Researcher: The target is a eukaryotic cysteine proteinase inhibitor: MAAGGVRQSEGFQNSLEIEDLARFAVDDYNKKQNGLLELKKVTNVKEQVVAGTMYYITLEAAEGGQKKVYEAKVWVKPWMNFKEVQEFKLLGDA

The starting minibinder is: SVEERLARRTYEDMLRTIDRLFAGLDAEESKQGLKAMALEMYEYAIMKIRQSKSGREKRRQLRKARGYIRLLRRRAEKIVRALLQ

Co-folded model of the target and the binder:
């Protein structure tokens, strides 16, 4: 069994769907934290089968010219047009 | 309604398909996650079919539900192929 059923997402790292989820997560963070992050790129994506899909998206975003690495945990149920950011955390400097 | 019965059959067939695809594989968490997703797809479909005001709308909801179940099957097959490599 993979660690908790989380696995590397083959080929999703640069897909338009993943970019949209990453933007959704950054916008959600900015709204909740009154932030000004600008998404720069997605660097890794992991996924987990739950009731839907749980995406663990590693992304770089800049605030005030300083680029940092974050992980966003996004839960998606496409059959009901549902998506929700479960967690957005700073991992470190880019 | 006919659409509700067909949605239920689609869901039940998917449960059997998941069991068949994962037979003999050590992937219980993935298997149960796929079954949970199938259940949620089915429950949502039933809600939408019951809310539909016409037979045409009910059939549209059934087709959407079957579409998502087909994608779920494809995902299950992909997971199984990865486990067998």
């Amino acid at each position: 069994m993979a660690a908790g059923g989380v696995r590397q997402s083959e080929g999703f790292q640069n897909s338009l769907e993943i970019e949209d989820l990453a933007r959704f997560a950054v916008d959600d963070y900015n709204k909740k934290q009154n932030g000004l992050l600008e998404l720069k790129k997605v660097t890794n994506v992991k996924e987990q089968v739950v009731a839907g899909t749980m995406y663990y998206i590693t992304l770089e975003a800049a605030e005030g010219g300083q680029k940092k690495v974050y992980e966003a945990k996004v839960w998606v149920k496409p059959w009901m047009n549902f998506k929700e950011v479960q967690e957005f955390k700073l991992l470190g400097d880019a | 309604s006919v659409e509700e019965r067909l949605a239920r059959r689609t869901y039940e067939d998917m449960l059997r398909t998941i069991d068949r695809l994962f037979a003999g594989l050590d992937a219980e968490e993935s298997k149960q996650g796929l079954k949970a997703m199938a259940l949620e797809m089915y429950e949502y479909a039933i809600m939408k079919i019951r809310q539909s005001k016409s037979g045409r709308e009910k059939r549209r909801q059934l087709r959407k539900a079957r579409g998502y179940i087909r994608l779920l099957r494809r995902r299950a097959e992909k997971i199984v192929r990865a486990l067998l490599q």

Modeller: All effects on binding described here, like the structures behind them, are computed predictions and not laboratory measurements.

Researcher: How does a mutant with E29D and M37R compare with the start?

Modeller: It ranks worse, so the start remains the incumbent, our best design so far. In the binder's second helix, Met37 rests against the target's Gly52 and Trp79, while Glu29 only grazes its Gly4, Gly5 and Gln48. The mutant cannot be placed reliably on the target. A charged arginine may suit that largely nonpolar spot poorly, but either edit could be responsible.

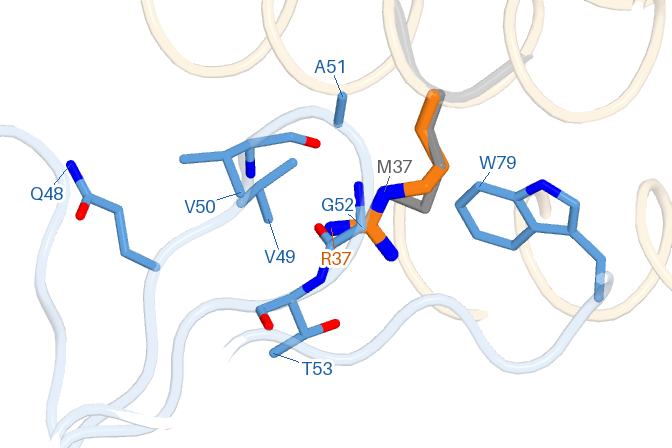
M37R overlaid on the incumbent's pose, with the old side chain gray, the new one orange, and target residues including Val49, Gly52 and Trp79 blue. Only one of the repeated predictions is pictured each time, with dashes for its possible hydrogen bonds; a bond that most other predictions lack is treated as absent in the text.

Researcher: What about A36M with M41Y?

Modeller: That pair gives a poorer predicted binder. Both sit in helix 2, where Ala36 brushes the target's Ala51 and Met41 lies against its Trp79. Both replacements are larger, so crowding is plausible, though the mutant's pose is too uncertain to show it.

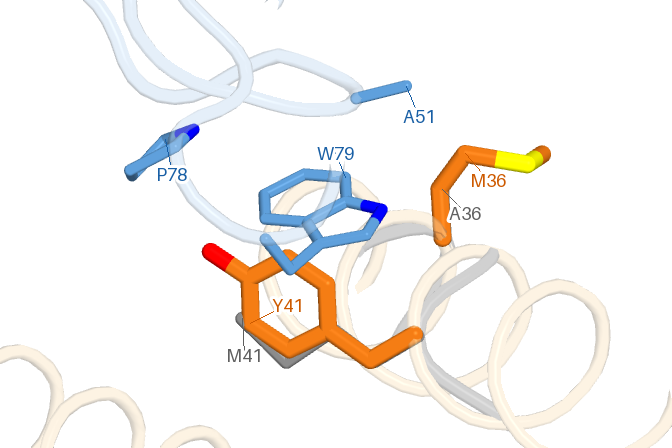
M41Y and A36M overlaid on the incumbent's pose, beside target Ala51, Pro78 and Trp79.

Researcher: And A82E, in helix 3?

Modeller: It ranks better and becomes the incumbent. Ala82 has no consistent partner, whereas the longer, negatively charged glutamate reaches the target's Arg7, lying against it and forming a salt bridge. That charge pair probably explains the gain. Elsewhere, the binder's Ala36 settles against target Ala51.

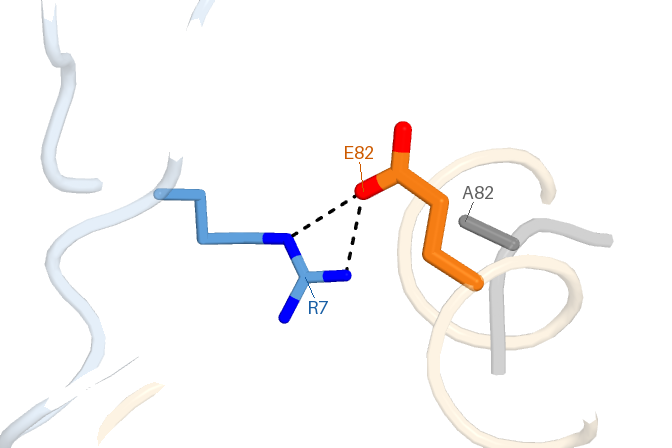
A82E with target Arg7.

Researcher: With Glu82 carried forward, what do A36I and Y68D do?

Modeller: The mutant ranks far worse. In the incumbent, Tyr68 of helix 3 lies against the target's Pro78 and Trp79 and hydrogen-bonds to the Pro78 backbone, while Ala36 meets target Ala51. No dependable pose remains. Aspartate would swap an aromatic surface for a short, charged group, and isoleucine may crowd its neighbour, but their effects cannot be separated.

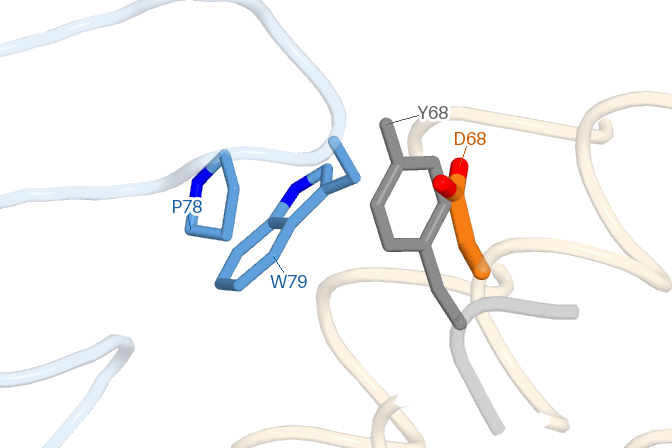
Y68D with target Pro78 and Trp79.

Researcher: How do E29K and I79V fare together?

Modeller: They make a much poorer predicted binder. The incumbent's Glu29 now sits against target Gly4, and its Ile79, in helix 3, against target Arg7. One edit reverses a charge and the other trims a nonpolar side chain. Either might loosen the hold on the target's N-terminal stretch, though the new contacts are unresolved.

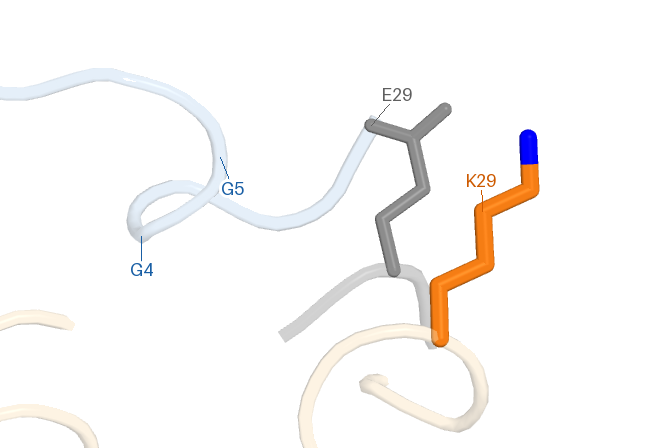
E29K with target Gly4 and Gly5.

Researcher: What happens with E40I?

Modeller: It ranks far worse, with no trustworthy placement. Glu40, in helix 2, forms a salt bridge with the target's Lys77 and lies against its Ala51 and Trp79. Isoleucine offers nonpolar surface but cannot pair with lysine, which suggests that the charge matters here.

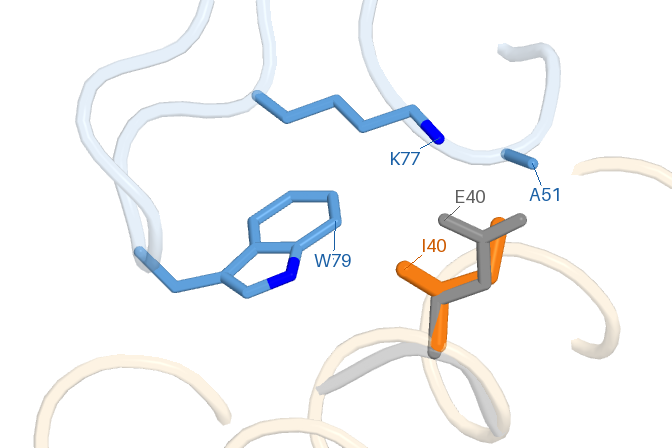
E40I overlaid on the incumbent's pose, near target Ala51, Lys77 and Trp79.

Researcher: And A36K?

Modeller: This mutant also ranks far worse. The methyl group of binder Ala36 fits against Ala51 in a target loop, and with lysine the docking becomes uncertain. I infer that the helix passes too close for a long side chain, which also fits the pairs containing methionine or isoleucine here.

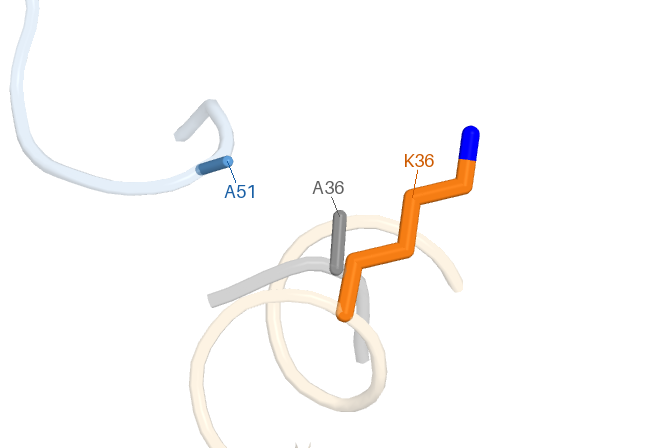
A36K with target Ala51.

Researcher: What comes of combining E29K and E40H?

Modeller: A far poorer predicted binder, without a clear pose. The edits remove the glutamates that meet target Gly4 and Lys77. Histidine is mostly uncharged at neutral pH, so it is probably a poor substitute in the salt bridge, although Lys29 may share the blame.

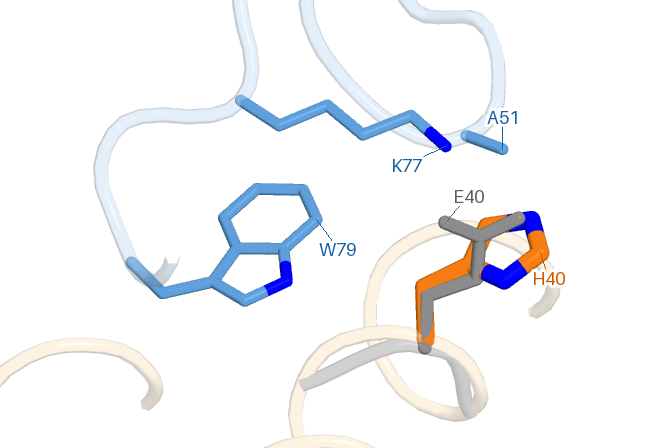
E40H overlaid on the incumbent's pose, near target Ala51, Lys77 and Trp79.

Researcher: How about L83Q?

Modeller: It ranks about the same, and the incumbent stays. Leu83, near the end of helix 3, has no lasting contact with the target, and glutamine only skims target Arg7. The position seems peripheral enough to accept either a polar or a nonpolar residue.

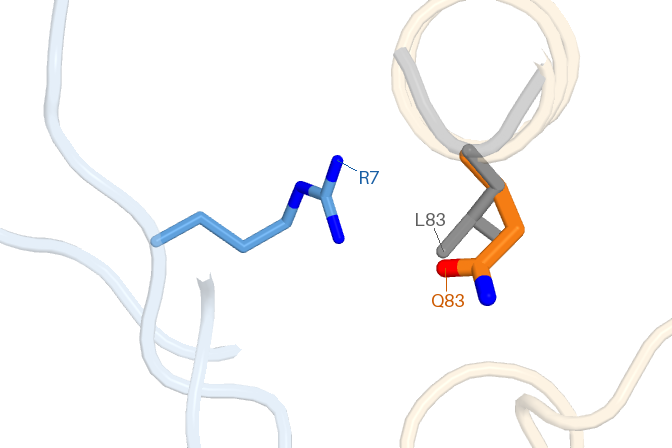
L83Q with target Arg7.

Researcher: What does L34V do?

Modeller: It ranks far worse. Leu34, in helix 2, makes a hydrophobic contact with Val49 on a target strand, and the mutant has no convincing binding position. Valine is also nonpolar, but it may be too short to reach, and its branching next to the backbone is less favorable in a helix.

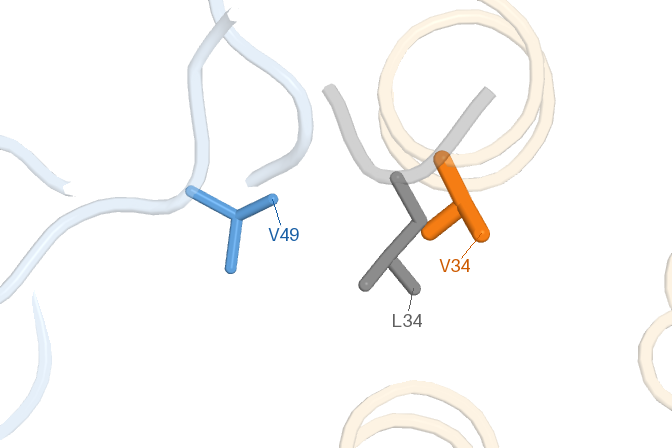
L34V with target Val49.

Researcher: And E29K by itself?

Modeller: Alone, it is a poorer predicted binder. Binder Glu29 leans on target Gly4, while the lysine's contacts cannot be assigned. Touching a glycine does not explain a preference for glutamate. The drop is smaller than when I79V or E40H accompanies this edit, suggesting that each adds a cost.

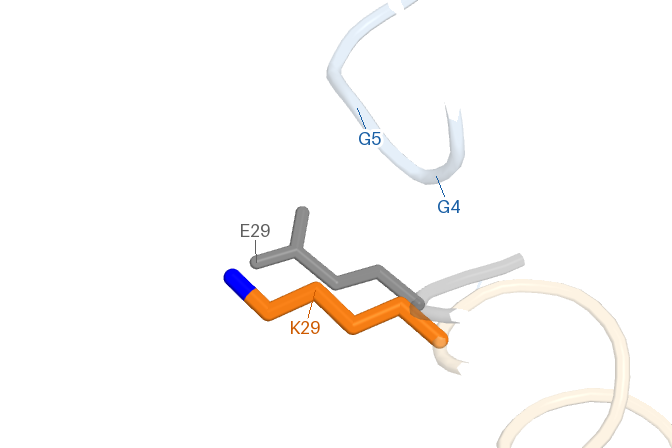
E29K beside target Gly4 and Gly5.

Researcher: Where does Y44V land?

Modeller: It ranks far worse than the incumbent. Tyr44, in helix 2, spreads its ring against Trp79 and Met80 in a target loop. A small valine probably cannot cover those large nonpolar side chains, and the modelled complex is no longer well defined.

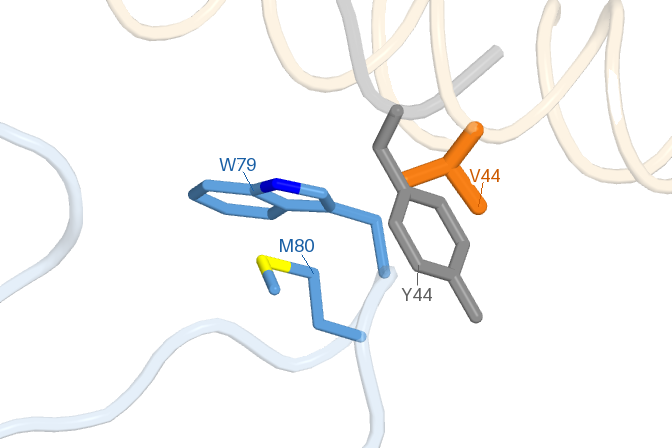
Y44V with target Trp79 and Met80.

Researcher: What about G33W?

Modeller: That is a much poorer predicted binder. Gly33, in helix 2, lightly touches the target's Val49, Val50 and Ala51. Having no side chain may be what lets the helix approach there. Tryptophan would plausibly obstruct it, though there is no reliable pose to confirm a clash.

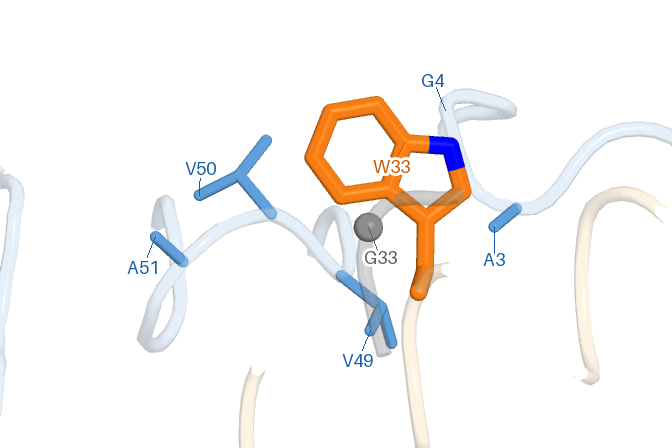
G33W with target Ala3, Gly4, Val49, Val50 and Ala51.

Researcher: How does E40V compare?

Modeller: It ranks far worse, and its placement is unclear. Like isoleucine, valine cannot reproduce the salt bridge from binder Glu40 to target Lys77. Nonpolar surface beside the target's Ala51 and Trp79 apparently does not compensate.

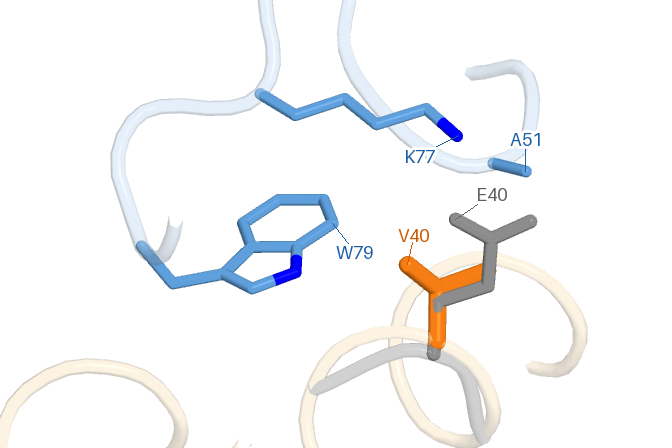
E40V overlaid on the incumbent's pose, near target Ala51, Lys77 and Trp79.

Researcher: And M41L?

Modeller: The result is a far poorer predicted binder. The binder's Met41 rests on target Trp79, while the leucine mutant finds no settled arrangement. Flexible, unbranched methionine may follow the ring's surface in a way leucine cannot. The earlier pair containing tyrosine is consistent with shape mattering here.

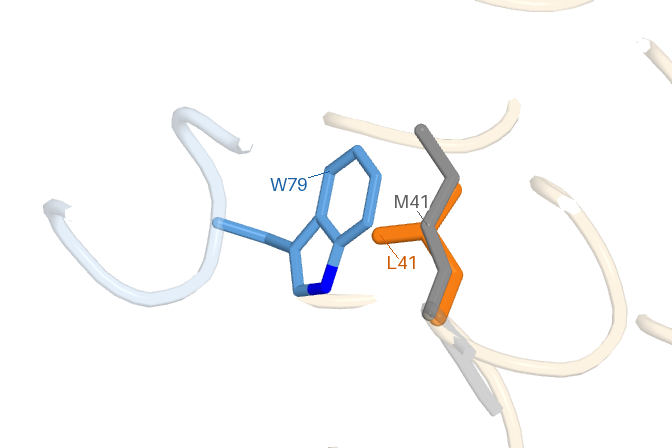
M41L with target Trp79.

Researcher: What happens with E40D and R75K?

Modeller: The mutant ranks better, and both edits join the incumbent. Asp40 keeps the salt bridge to target Lys77 and the contact with target Trp79. It gives up the target's Ala51, but now also lies against Lys77 and hydrogen-bonds to Trp79.

In helix 3, Lys75 retains the arginine's salt bridge to target Glu47 and its contact with target Val49, while losing both the packing and the hydrogen bond with target Thr53. Both edits preserve charge. The shorter acid may fit more snugly, but neither edit can be credited alone.

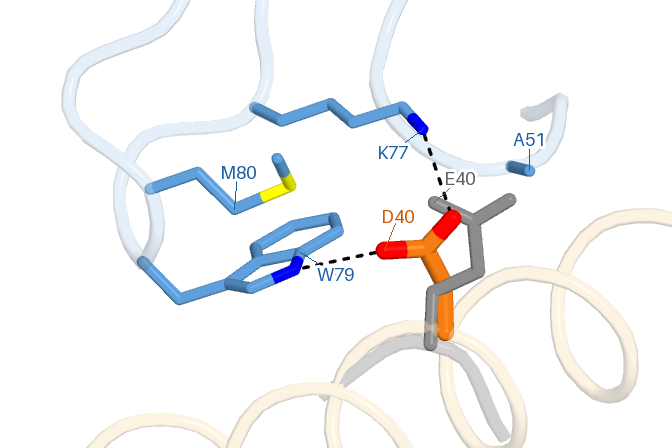
E40D with target Ala51, Lys77, Trp79 and Met80.

Researcher: From there, how do G33L and E82D fare?

Modeller: They rank far worse, leaving the pose in doubt. Leucine adds bulk where binder Gly33 skirts the target's Val49 to Ala51, so it may obstruct the approach, as proposed for tryptophan. Aspartate keeps the charge of binder Glu82 but may fall short of target Arg7. Either or both could matter.

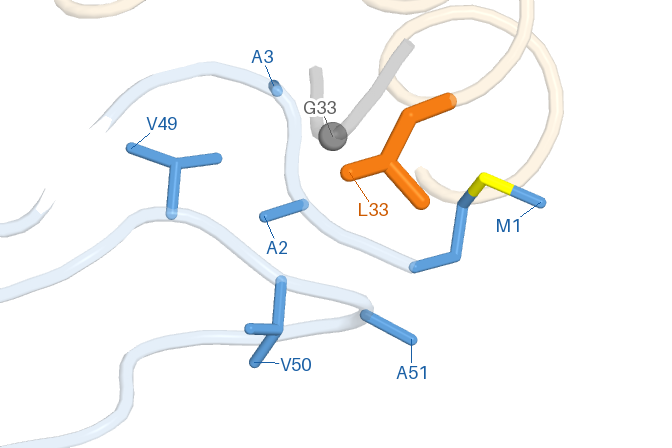
G33L with target residues including Ala3, Val49, Val50 and Ala51.

Researcher: What about M37T?

Modeller: It is a far better predicted binder and becomes the incumbent. Met37 lies against the target's Val49, Gly52 and Trp79. Threonine keeps the Trp79 contact and forms hydrogen bonds to the target backbone at Val50 and Gly52. The binder's Lys75 also gains a hydrogen bond to target Thr53. A short side chain with a hydroxyl seems to suit this loop's accessible backbone, whereas arginine, seen only in a pair, may be too long.

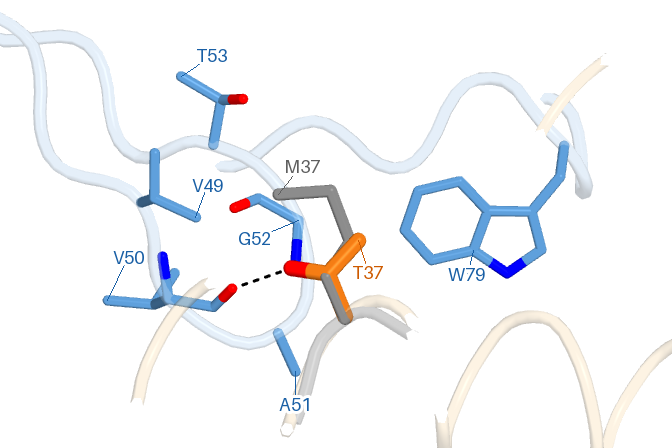
M37T with target residues including Val50, Gly52, Thr53 and Trp79.

Researcher: Which design is best overall?

Modeller: The one carrying M37T, E40D, R75K and A82E, which ranks far better than the start and has a confidently predicted interface. Its sequence is: SVEERLARRTYEDMLRTIDRLFAGLDAEESKQGLKATALDMYEYAIMKIRQSKSGREKRRQLRKARGYIRLLRRKAEKIVRELLQ

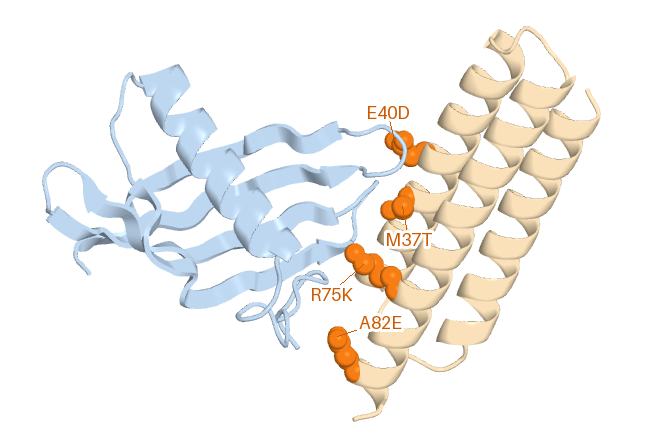
The whole final complex, with the target pale blue, the binder pale orange, and the side chains from M37T, E40D, R75K and A82E as orange spheres.

Researcher: What does this target want from a binder?

Modeller: The predictions favor a close fit around two target loops. At the loop from Val50 to Gly52, that means small residues at binder positions 33 and 36, threonine at 37 to hydrogen-bond with the backbone, and leucine at 34 to reach the adjacent target Val49. At the loop around target Trp79, they favor methionine at binder position 41 and aromatic side chains at 44 and 68, though the evidence for 68 comes from a paired edit.

They also favor complementary charges: an acid at binder position 40 for target Lys77, glutamate at 82 for target Arg7, and a positive residue at 75 for target Glu47, with Asp40 and Lys75 preferred as a pair. The binder's Glu29 and probably Ile79 are worth keeping against the target's N-terminal stretch.

The changes to avoid, by these predictions, are adding bulk at binder positions 33 or 36, losing the acid at 40, putting lysine at 29, and shortening or reshaping the side chains at 34, 41 and 44, even with another hydrophobic residue.